# Shaping a minibinder for a copepod hexosyltransferase

The target is a hexosyltransferase, or possibly one domain of it, from *Tigriopus californicus*: MEWTLRNCSHIKWILKADDDVMINPYSFHKFLQRRKRRDTSIHGLIIKNGTVRRDLDDKWYTTELEFSEPNYPSYCQGTTYLLSARTIRRLLEVQRQDPKPPFVWEDIYFTGILAKQAHVKLSGMNSMIRLDYHPPIRKGWYFVGTHNLSQANLKNGSQIIWNSMRNYTSLPTI

The starting design is a 66-residue minibinder: RPRPRSGTLILVFFDTGDDDDDVVEYAIIVNGKVVISQRIVDPDDLDEFFEQWQEWWDEYIEAYNR

Predicted complex (target, then binder):
Amino acid sequence: MEWTLRNCSHIKWILKADDDVMINPYSFHKFLQRRKRRDTSIHGLIIKNGTVRRDLDDKWYTTELEFSEPNYPSYCQGTTYLLSARTIRRLLEVQRQDPKPPFVWEDIYFTGILAKQAHVKLSGMNSMIRLDYHPPIRKGWYFVGTHNLSQANLKNGSQIIWNSMRNYTSLPTI
Amino acid sequence: RPRPRSGTLILVFFDTGDDDDDVVEYAIIVNGKVVISQRIVDPDDLDEFFEQWQEWWDEYIEAYNR
Repeated sequence: MEWTLRNCSHIKWILKADDDVMINPYSFHKFLQRRKRRDTSIHGLIIKNGTVRRDLDDKWYTTELEFSEPNYPSYCQGTTYLLSARTIRRLLEVQRQDPKPPFVWEDIYFTGILAKQAHVKLSGMNSMIRLDYHPPIRKGWYFVGTHNLSQANLKNGSQIIWNSMRNYTSLPTI
Repeated sequence: RPRPRSGTLILVFFDTGDDDDDVVEYAIIVNGKVVISQRIVDPDDLDEFFEQWQEWWDEYIEAYNR
């Protein structure tokens, strides 16, 4: 993320996503056109009061030395989140002034711990983000995220979702 | 080390910055590499961006089958 800002100083908005996420460009373009120029929030799927995992068998196991509190601050789930370049510069400035190393979980660190230190607000997009395969796209969806496209019907499933994106965003609004 | 199946995709949007110009540009960056870049002047340009991304994404996801 830092190298993107170093190379393109005129960037306005950045959407981070996992590389197995489908995104509807028509809905996303429309969403950005409606953003206020002063929007400094991180937009995403907000997780509140996430429990720190203390069992050694947990994939997300975290020691008290790594994070001492029982719950994480609110953060945007790492599948996808949206923020302005101005907000990223603020977060990176605050990070540079902090001698502690980054926290182990990137989404919790960047959109939770660091955002809180920088006084950056979170804005929920929970109704616009889908974390599982689910055709057809429901009314009001702007983004589509799919995690489990490794199944044998991957090609057919993705085609159905792409077609739904085009048809849904092309429907006339009354 | 082998990458887990989820890498990082970054979609950037920028204003091309001229006073008389409402042109925007989208770029898709995957794992530090620009894979698609498209200036949007009219609705046909957005359609071109969608088609380029759909084709790239379908090919990229097919690699998960290996």

The site has two neighboring parts. The binder's first strand pairs with the target strand running from K12 to D18. Its helix lies across the target's loop from D19 to I23 and helical residues including P25, Y26, H29 and W162.

All structures and effects described here come from a prediction model, so real binding may differ. Each variant is built on and compared with the best design so far, called the reference. Mutations are always in the binder.

## F to L at position 13, D to E at 47, Y to L at 64

Problem: Binder strand residue F13 rests on target W13, F28 and L32. In the helix, D47 hydrogen-bonds to target Y26 and Y64 grazes target D19. What do these replacements do?

Solution: Predicted binding is about the same, so the reference stays. L13 loses target F28, while E47 keeps its hydrogen bond and adds a salt bridge to target R166. Gains and losses may cancel.

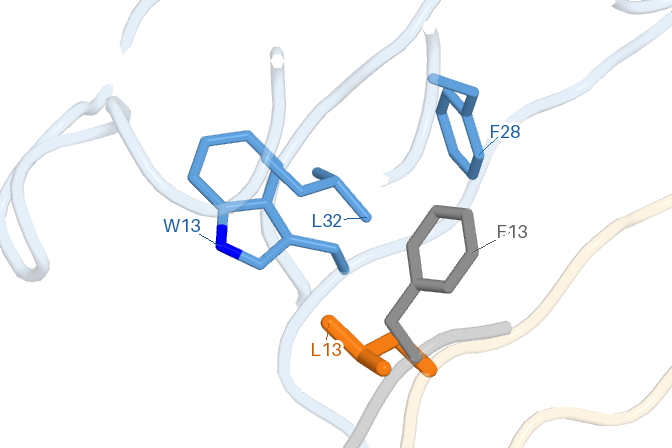
F to L at position 13 beside target W13, F28 and L32, with the old side chain gray, the new one orange and target residues blue. In every panel, a dashed line is a polar contact in that particular model; a bond that most other predictions lack is treated as absent in the text.

## L to H at position 46

Problem: L46, in the binder's helix, lies against target Y26 and H29. Can histidine take its place?

Solution: This mutation is predicted to impair binding severely, and the model cannot place the binder reliably. A polar ring is probably a poor substitute for leucine's hydrophobic packing against those aromatic side chains.

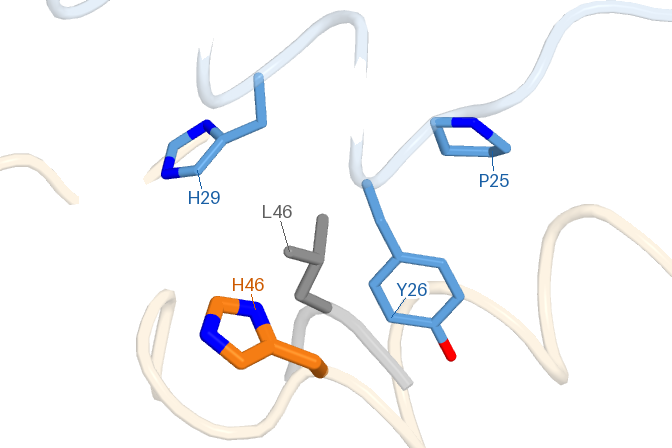
L to H at position 46, overlaid on the reference pose near target P25, Y26 and H29.

## T to M at position 8, L to Y at 46, F to W at 50, Y to N at 60

Problem: Binder T8 touches target K16, and L46 meets target Y26 and H29. F50 covers target P25, Y26, W162 and R166, while Y60 hydrogen-bonds to target D19. How does the combination fare?

Solution: Binding is predicted to be greatly impaired, with no dependable pose. Larger rings at 46 and 50 may crowd the helix, but no single mutation can be blamed.

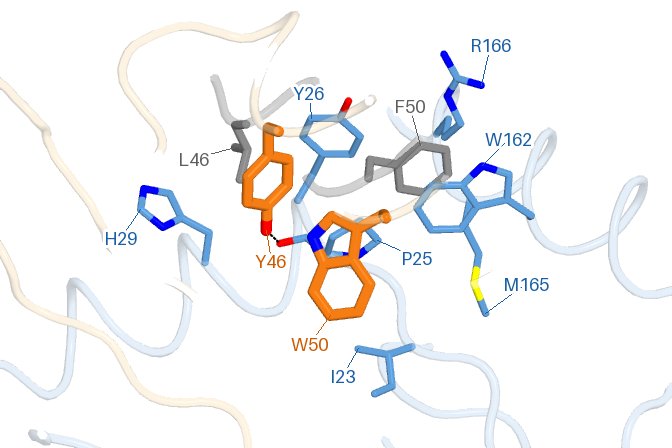
F to W at position 50 and L to Y at 46, near target P25, Y26, H29 and W162.

## L to V at position 9

Problem: Binder strand residue L9 touches target A17 and hydrogen-bonds to it, backbone to backbone. What happens with a shorter side chain?

Solution: Valine is predicted to impair binding and is not kept. It only brushes target K16 and A17, and the backbone bond disappears. Although valine generally suits strands, this position seems to need more reach.

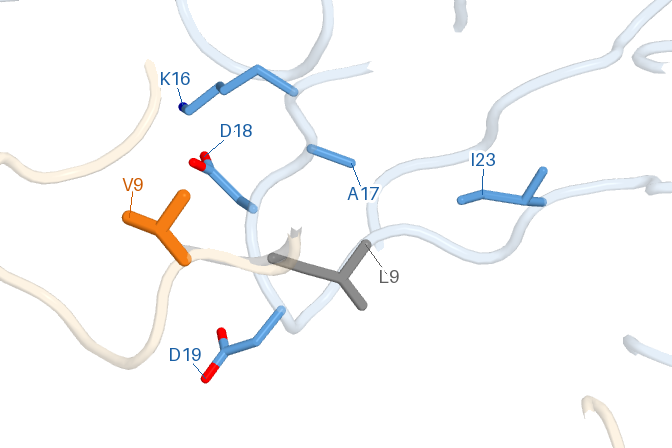
L to V at position 9, near target K16, A17 and I23.

## L to M at position 9, F to A at 50, W to F at 57

Problem: Binder L9 pairs with target A17, and F50 covers target P25, Y26, W162 and R166. Helix residue W57 spans target D20 to M22, L149, S158 and W162, hydrogen-bonding to the V21 backbone. What follows from changing all three?

Solution: The variant is predicted to improve binding and becomes the reference. M9 keeps the strand pairing and reaches target D19. A50 retains target P25 and Y26, F57 retains target D20 to M22 and W162, and binder D58 gains a hydrogen bond to target S158. Smaller side chains may seat the helix better, though the individual contributions are unresolved.

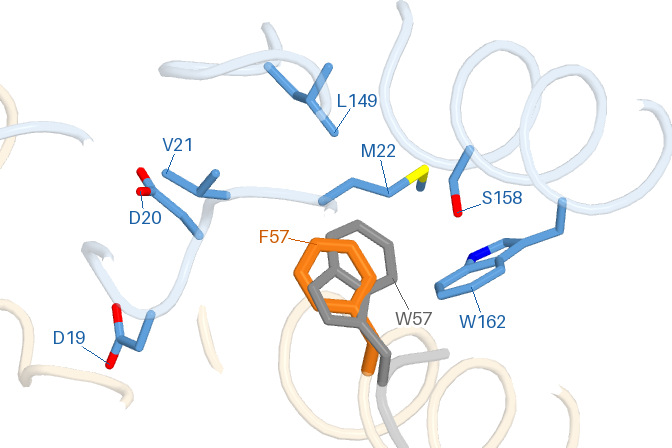
W to F at position 57, among target D20, V21, M22 and W162.

## G to I at position 7, I to V at 10, L to V at 11, Y to L at 60

Problem: Binder loop residue G7 and helix residue Y60 both hydrogen-bond to target D19. On the strand, I10 touches target K16, and L11 touches target L15 and F28. How do these aliphatic substitutions behave?

Solution: Together they are predicted to impair binding. V11 preserves its contacts, but V10 leaves target K16, and I7 and L60 touch target D19 without hydrogen bonds. Taking polar partners from that carboxylate is plausibly costly.

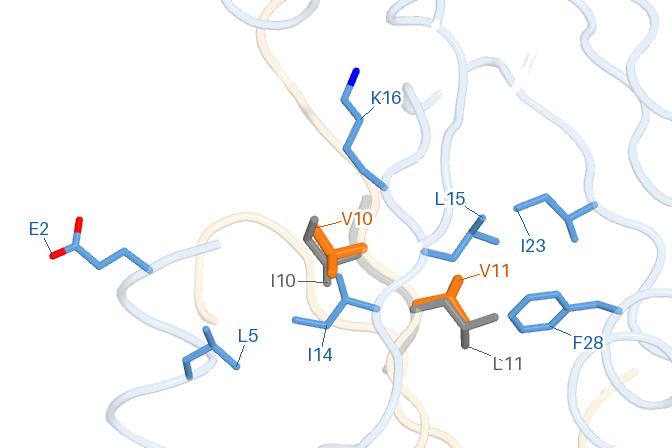
L to V at position 11 and I to V at 10, near target I14, L15, K16 and F28.

## F to V at position 13

Problem: In the current reference, binder F13 pairs with the backbone of target K12 and W13 and leans on W13 and L32. What does trading the ring for valine do?

Solution: It is predicted to improve binding, making this the new reference. V13 keeps those contacts and adds target F28, while binder D15 gains a backbone bond to target H10. A compact, strand-favoring residue probably helps the strands pair more fully.

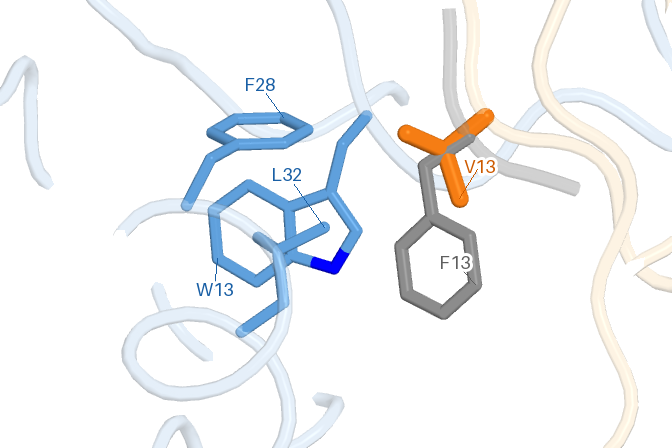
F to V at position 13, facing target W13, F28 and L32.

## F to R at position 14, Y to L at 26, Q to K at 54, Y to H at 60

Problem: Binder F14 touches target W3, H10 and I11. Y26, on the binder's second strand, meets target F28 and hydrogen-bonds to H29. Binder Q54 and Y60 hydrogen-bond to target Q159 and D19, respectively. What is the combined effect?

Solution: The model predicts impaired binding. K54 and H60 keep their hydrogen bonds, but R14 loses target W3 and L26 has no lasting contact. The missing aromatic packing is a likely contributor.

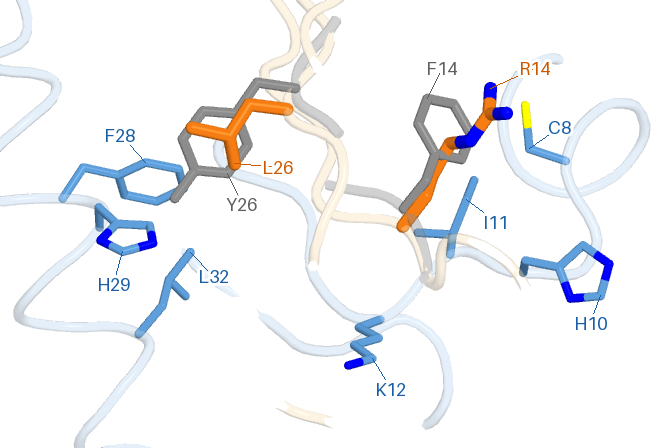
F to R at position 14 and Y to L at 26, near target H10, I11, F28 and H29.

## V to E at position 13, I to Y at 29, D to W at 47

Problem: Binder V13 sits against target W13, F28 and L32, second-strand I29 touches target W3, and D47 hydrogen-bonds to target Y26. How does the interface respond?

Solution: Predicted binding hardly moves, and the reference stands. E13 loses target F28 but keeps its backbone bonds, Y29 still meets target W3, and W47 gives up the hydrogen bond. New contacts from the binder's N-terminal loop to target W60 and Y61 may compensate.

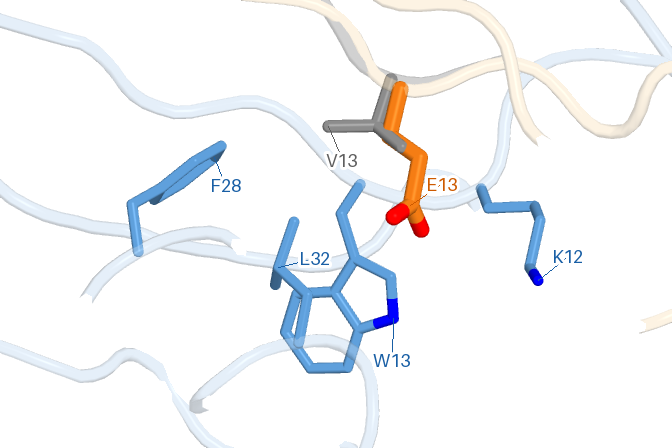
V to E at position 13, near target K12, W13, F28 and L32.

## R to L at position 1

Problem: R1, at the tip of the binder's opening loop, has no persistent target contact. Does its charge matter?

Solution: Binding is predicted to be essentially unchanged, so the reference is retained. L1 finds no partner either, which probably explains the indifference.

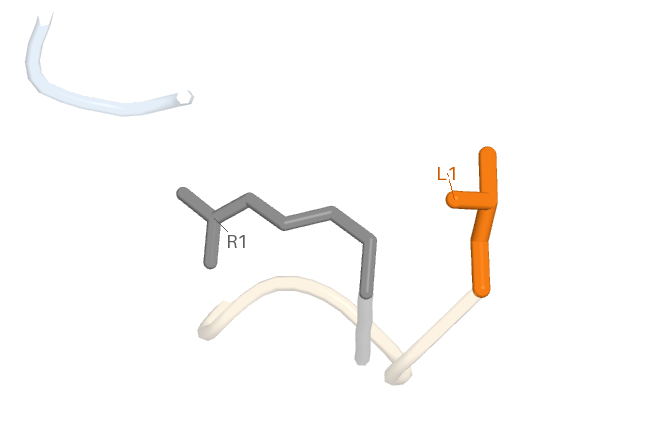
R to L at position 1, with the old binder overlaid on the new pose and no target residue close enough to draw.

## R to H at position 5, A to N at 50, Q to L at 54, I to P at 61

Problem: Binder loop residue R5 grazes target D19. Along the helix, A50 meets target P25 and Y26, Q54 meets target Q159 and W162, and I61 meets target D20 and L154. What do these mutations bring?

Solution: They are predicted to impair binding, and the binder shifts. N50 adds target W162, but L54 loses its hydrogen bond to target Q159, and H5 and P61 lose contact. Proline may distort the helix, since it lacks a backbone NH.

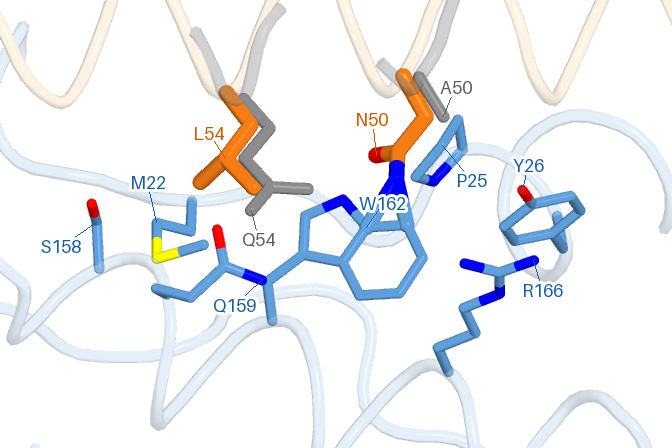
A to N at position 50 and Q to L at 54, near target P25, Y26, Q159 and W162.

## P to F at position 2

Problem: Binder loop residue P2 makes no regular contact with the target. What does an aromatic ring do here?

Solution: It leaves predicted binding much as it was and is not carried forward. F2 also stays unengaged, so the ring apparently adds nothing to the interface.

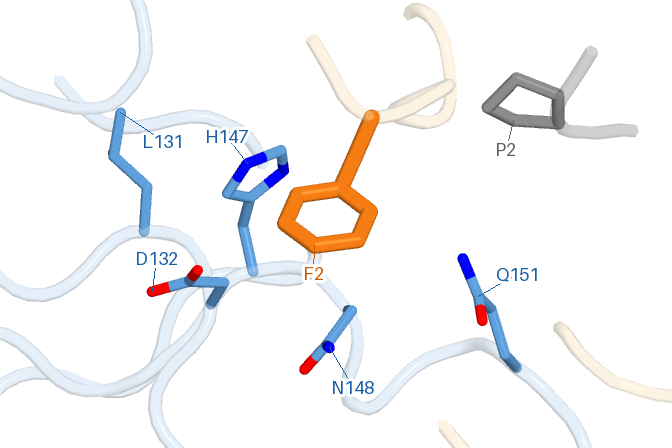
P to F at position 2, with the old binder overlaid on the new pose, near target L131, D132 and H147.

## L to H at position 11, A to W at 50, W to Y at 53

Problem: Binder L11 pairs with the target L15 backbone and touches L15 and F28. A50 faces target P25 and Y26, and helix residue W53 lies on target I23, P25 and W162. What is the result?

Solution: The variant is predicted to impair binding sharply, and the pose moves. W50 reaches more of the target and Y53 hydrogen-bonds to the backbone of target V21 and I23. However, H11 loses its pairing with target L15, and binder G7 its backbone pairing with D19. Disruption of the strand probably outweighs the added helix contacts.

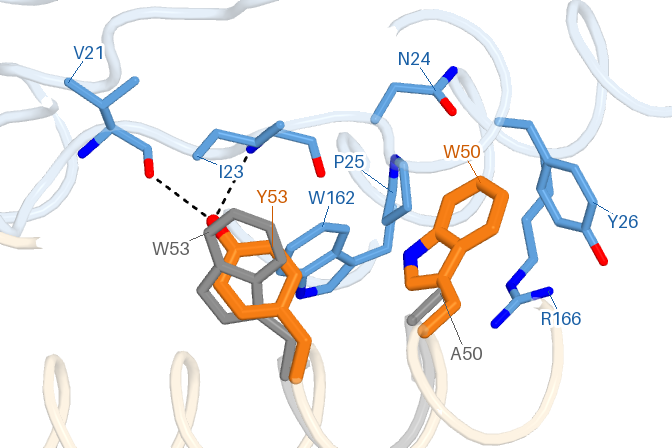
A to W at position 50 and W to Y at 53, near target I23, P25, Y26 and W162.

## D to Y at position 15, D to E at 21, Y to R at 26

Problem: Binder loop residues D15 and D21 form salt bridges with target R37, and D15 also bonds to the target H10 backbone. Binder Y26 engages target F28 and H29. How do the substitutes perform?

Solution: A large impairment of binding is predicted. Both salt bridges vanish, R26 disengages, and the strand pairing slips so that binder I10 replaces M9 opposite target A17. The original residues may jointly hold the strand in register.

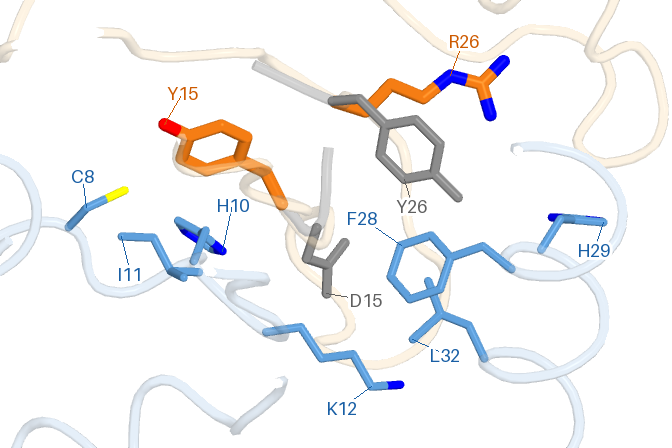
D to Y at position 15 and Y to R at 26, near target H10, K12, F28 and H29.

## R to L at position 1, Q to K at 38, W to Y at 53

Problem: Binder R1 and third-strand Q38 have no stable target partners, while W53 covers target I23, P25 and W162. Does this set make a difference?

Solution: Little change in binding is predicted, and the reference holds. L1 and K38 remain unengaged. Y53 keeps the packing and hydrogen-bonds to the target I23 backbone, so tyrosine looks like an even trade.

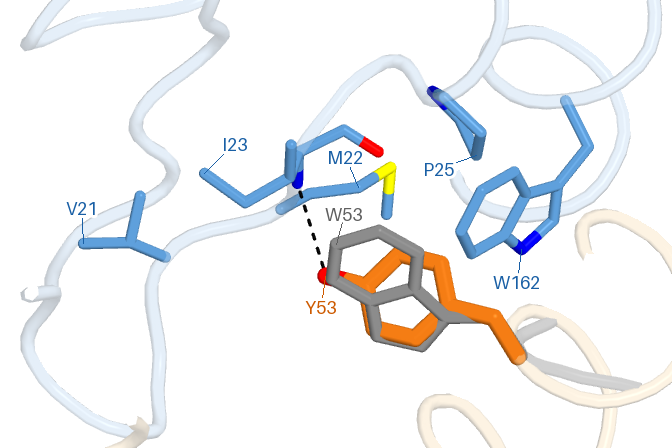
W to Y at position 53, beside target I23, P25 and W162.

## F to Y at position 14, D to Q at 15, Y to I at 60

Problem: Binder F14 touches target W3, H10 and I11, D15 forms a salt bridge with target R37, and Y60 hydrogen-bonds to target D19. What happens when all three change?

Solution: This combination is predicted to impair binding. Y14 exchanges target W3 for C8, Q15 loses the salt bridge, and I60 cannot donate the side-chain hydrogen bond. Binder Y64 now bonds to target D19, seemingly without making up the loss.

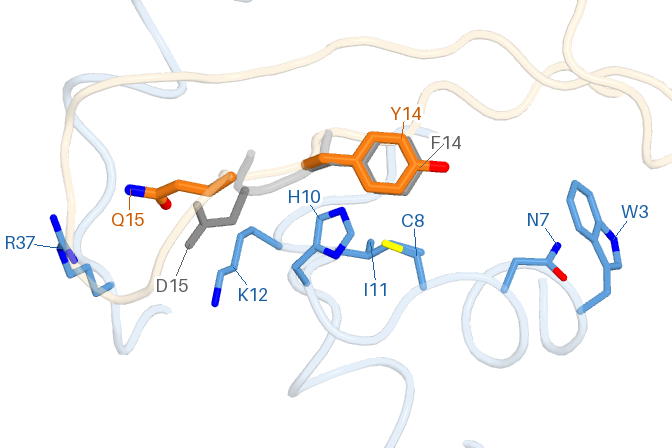
F to Y at position 14 and D to Q at 15, near target W3, H10, I11 and R37.

## D to N at position 22, Y to K at 26, L to M at 46, N to T at 65

Problem: Binder loop residue D22 grazes target Q33, and N65, near the helix end, touches target S150. Binder Y26 meets target F28 and H29, and L46 meets target Y26 and H29. How does this variant compare?

Solution: It is predicted to impair binding heavily. K26 keeps target H29 but loses F28, M46 adds target P25, and N22 and T65 make little or no contact. Binder F49 and W53 lose target P25 and W162, respectively, hinting at a loosened helix. These changes do not fully explain so large a drop.

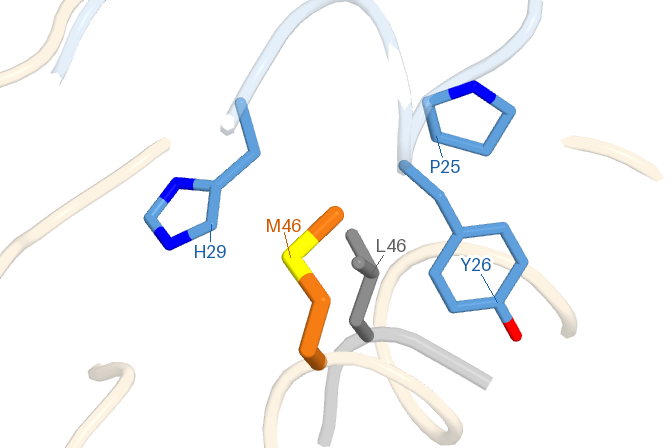
L to M at position 46, beside target P25, Y26 and H29.

## R to F at position 3, V to I at 12, W to Y at 53, Y to K at 64

Problem: Binder loop residue R3 has no consistent partner, and strand residue V12 touches target W3 and I11. W53 covers target I23, P25 and W162, and Y64 touches target S150. What do these mutations yield?

Solution: The variant is predicted to improve binding and becomes the reference. F3 rests on target W60, I12 keeps target I11, Y53 hydrogen-bonds to the backbone of target V21 and I23, and K64 forms a salt bridge with target D19. Y53 brought no gain in earlier combinations, so the new aromatic and charged contacts may matter, though neither is tested alone.

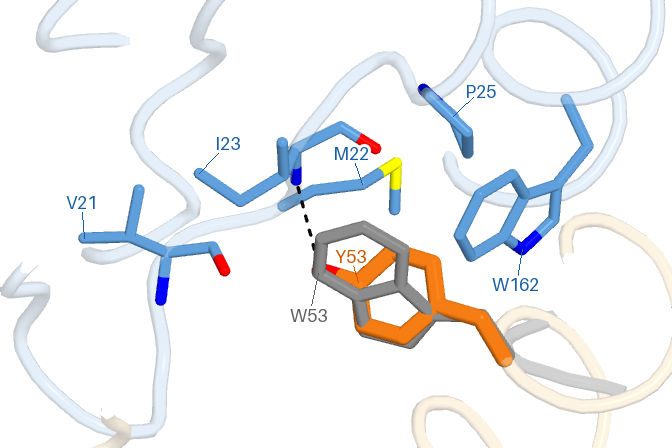
W to Y at position 53, near target V21, I23, P25 and W162.

## The final design and what the target wants

The best design overall is this last reference, predicted to bind far better than the start, with a confidently modelled interface: RPFPRSGTMILIVFDTGDDDDDVVEYAIIVNGKVVISQRIVDPDDLDEFAEQYQEWFDEYIEAKNR

It carries F3, M9, I12, V13, A50, Y53, F57 and K64.

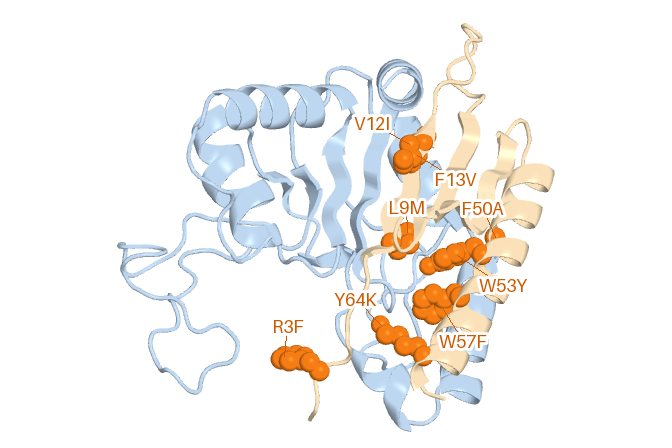
The final complex, with the target pale blue, the binder pale orange and side chains that differ from the start as orange spheres.

The predictions favor an intact pairing with the target strand, made through the backbones of binder G7, M9, L11, V13 and D15. Position 9 suits a long hydrophobic side chain, leucine at 11 meets target L15 and F28, and compact valine beats phenylalanine at 13.

On the helix, they favor leucine at 46 against target Y26 and H29, a small residue at 50, and moderately sized aromatics at 53 and 57 between the target loop and W162. Target D19 is served by the binder's G7 backbone, Y60 hydroxyl and K64 charge, and target R37 by nearby aspartates. Binder F3, F14 and Y26 add aromatic contacts around the edges. Most of these preferences come from combined mutations and remain tentative.

The clearest things to avoid are histidine at 46 and valine at 9, each predicted to impair binding alone. Histidine at 11, tryptophan at 50, proline at 61 and replacements for binder F14, D15, Y26 or Y60 appear only in variants with poorer predicted binding. The mutations tried at positions 1 and 2 offer little either way.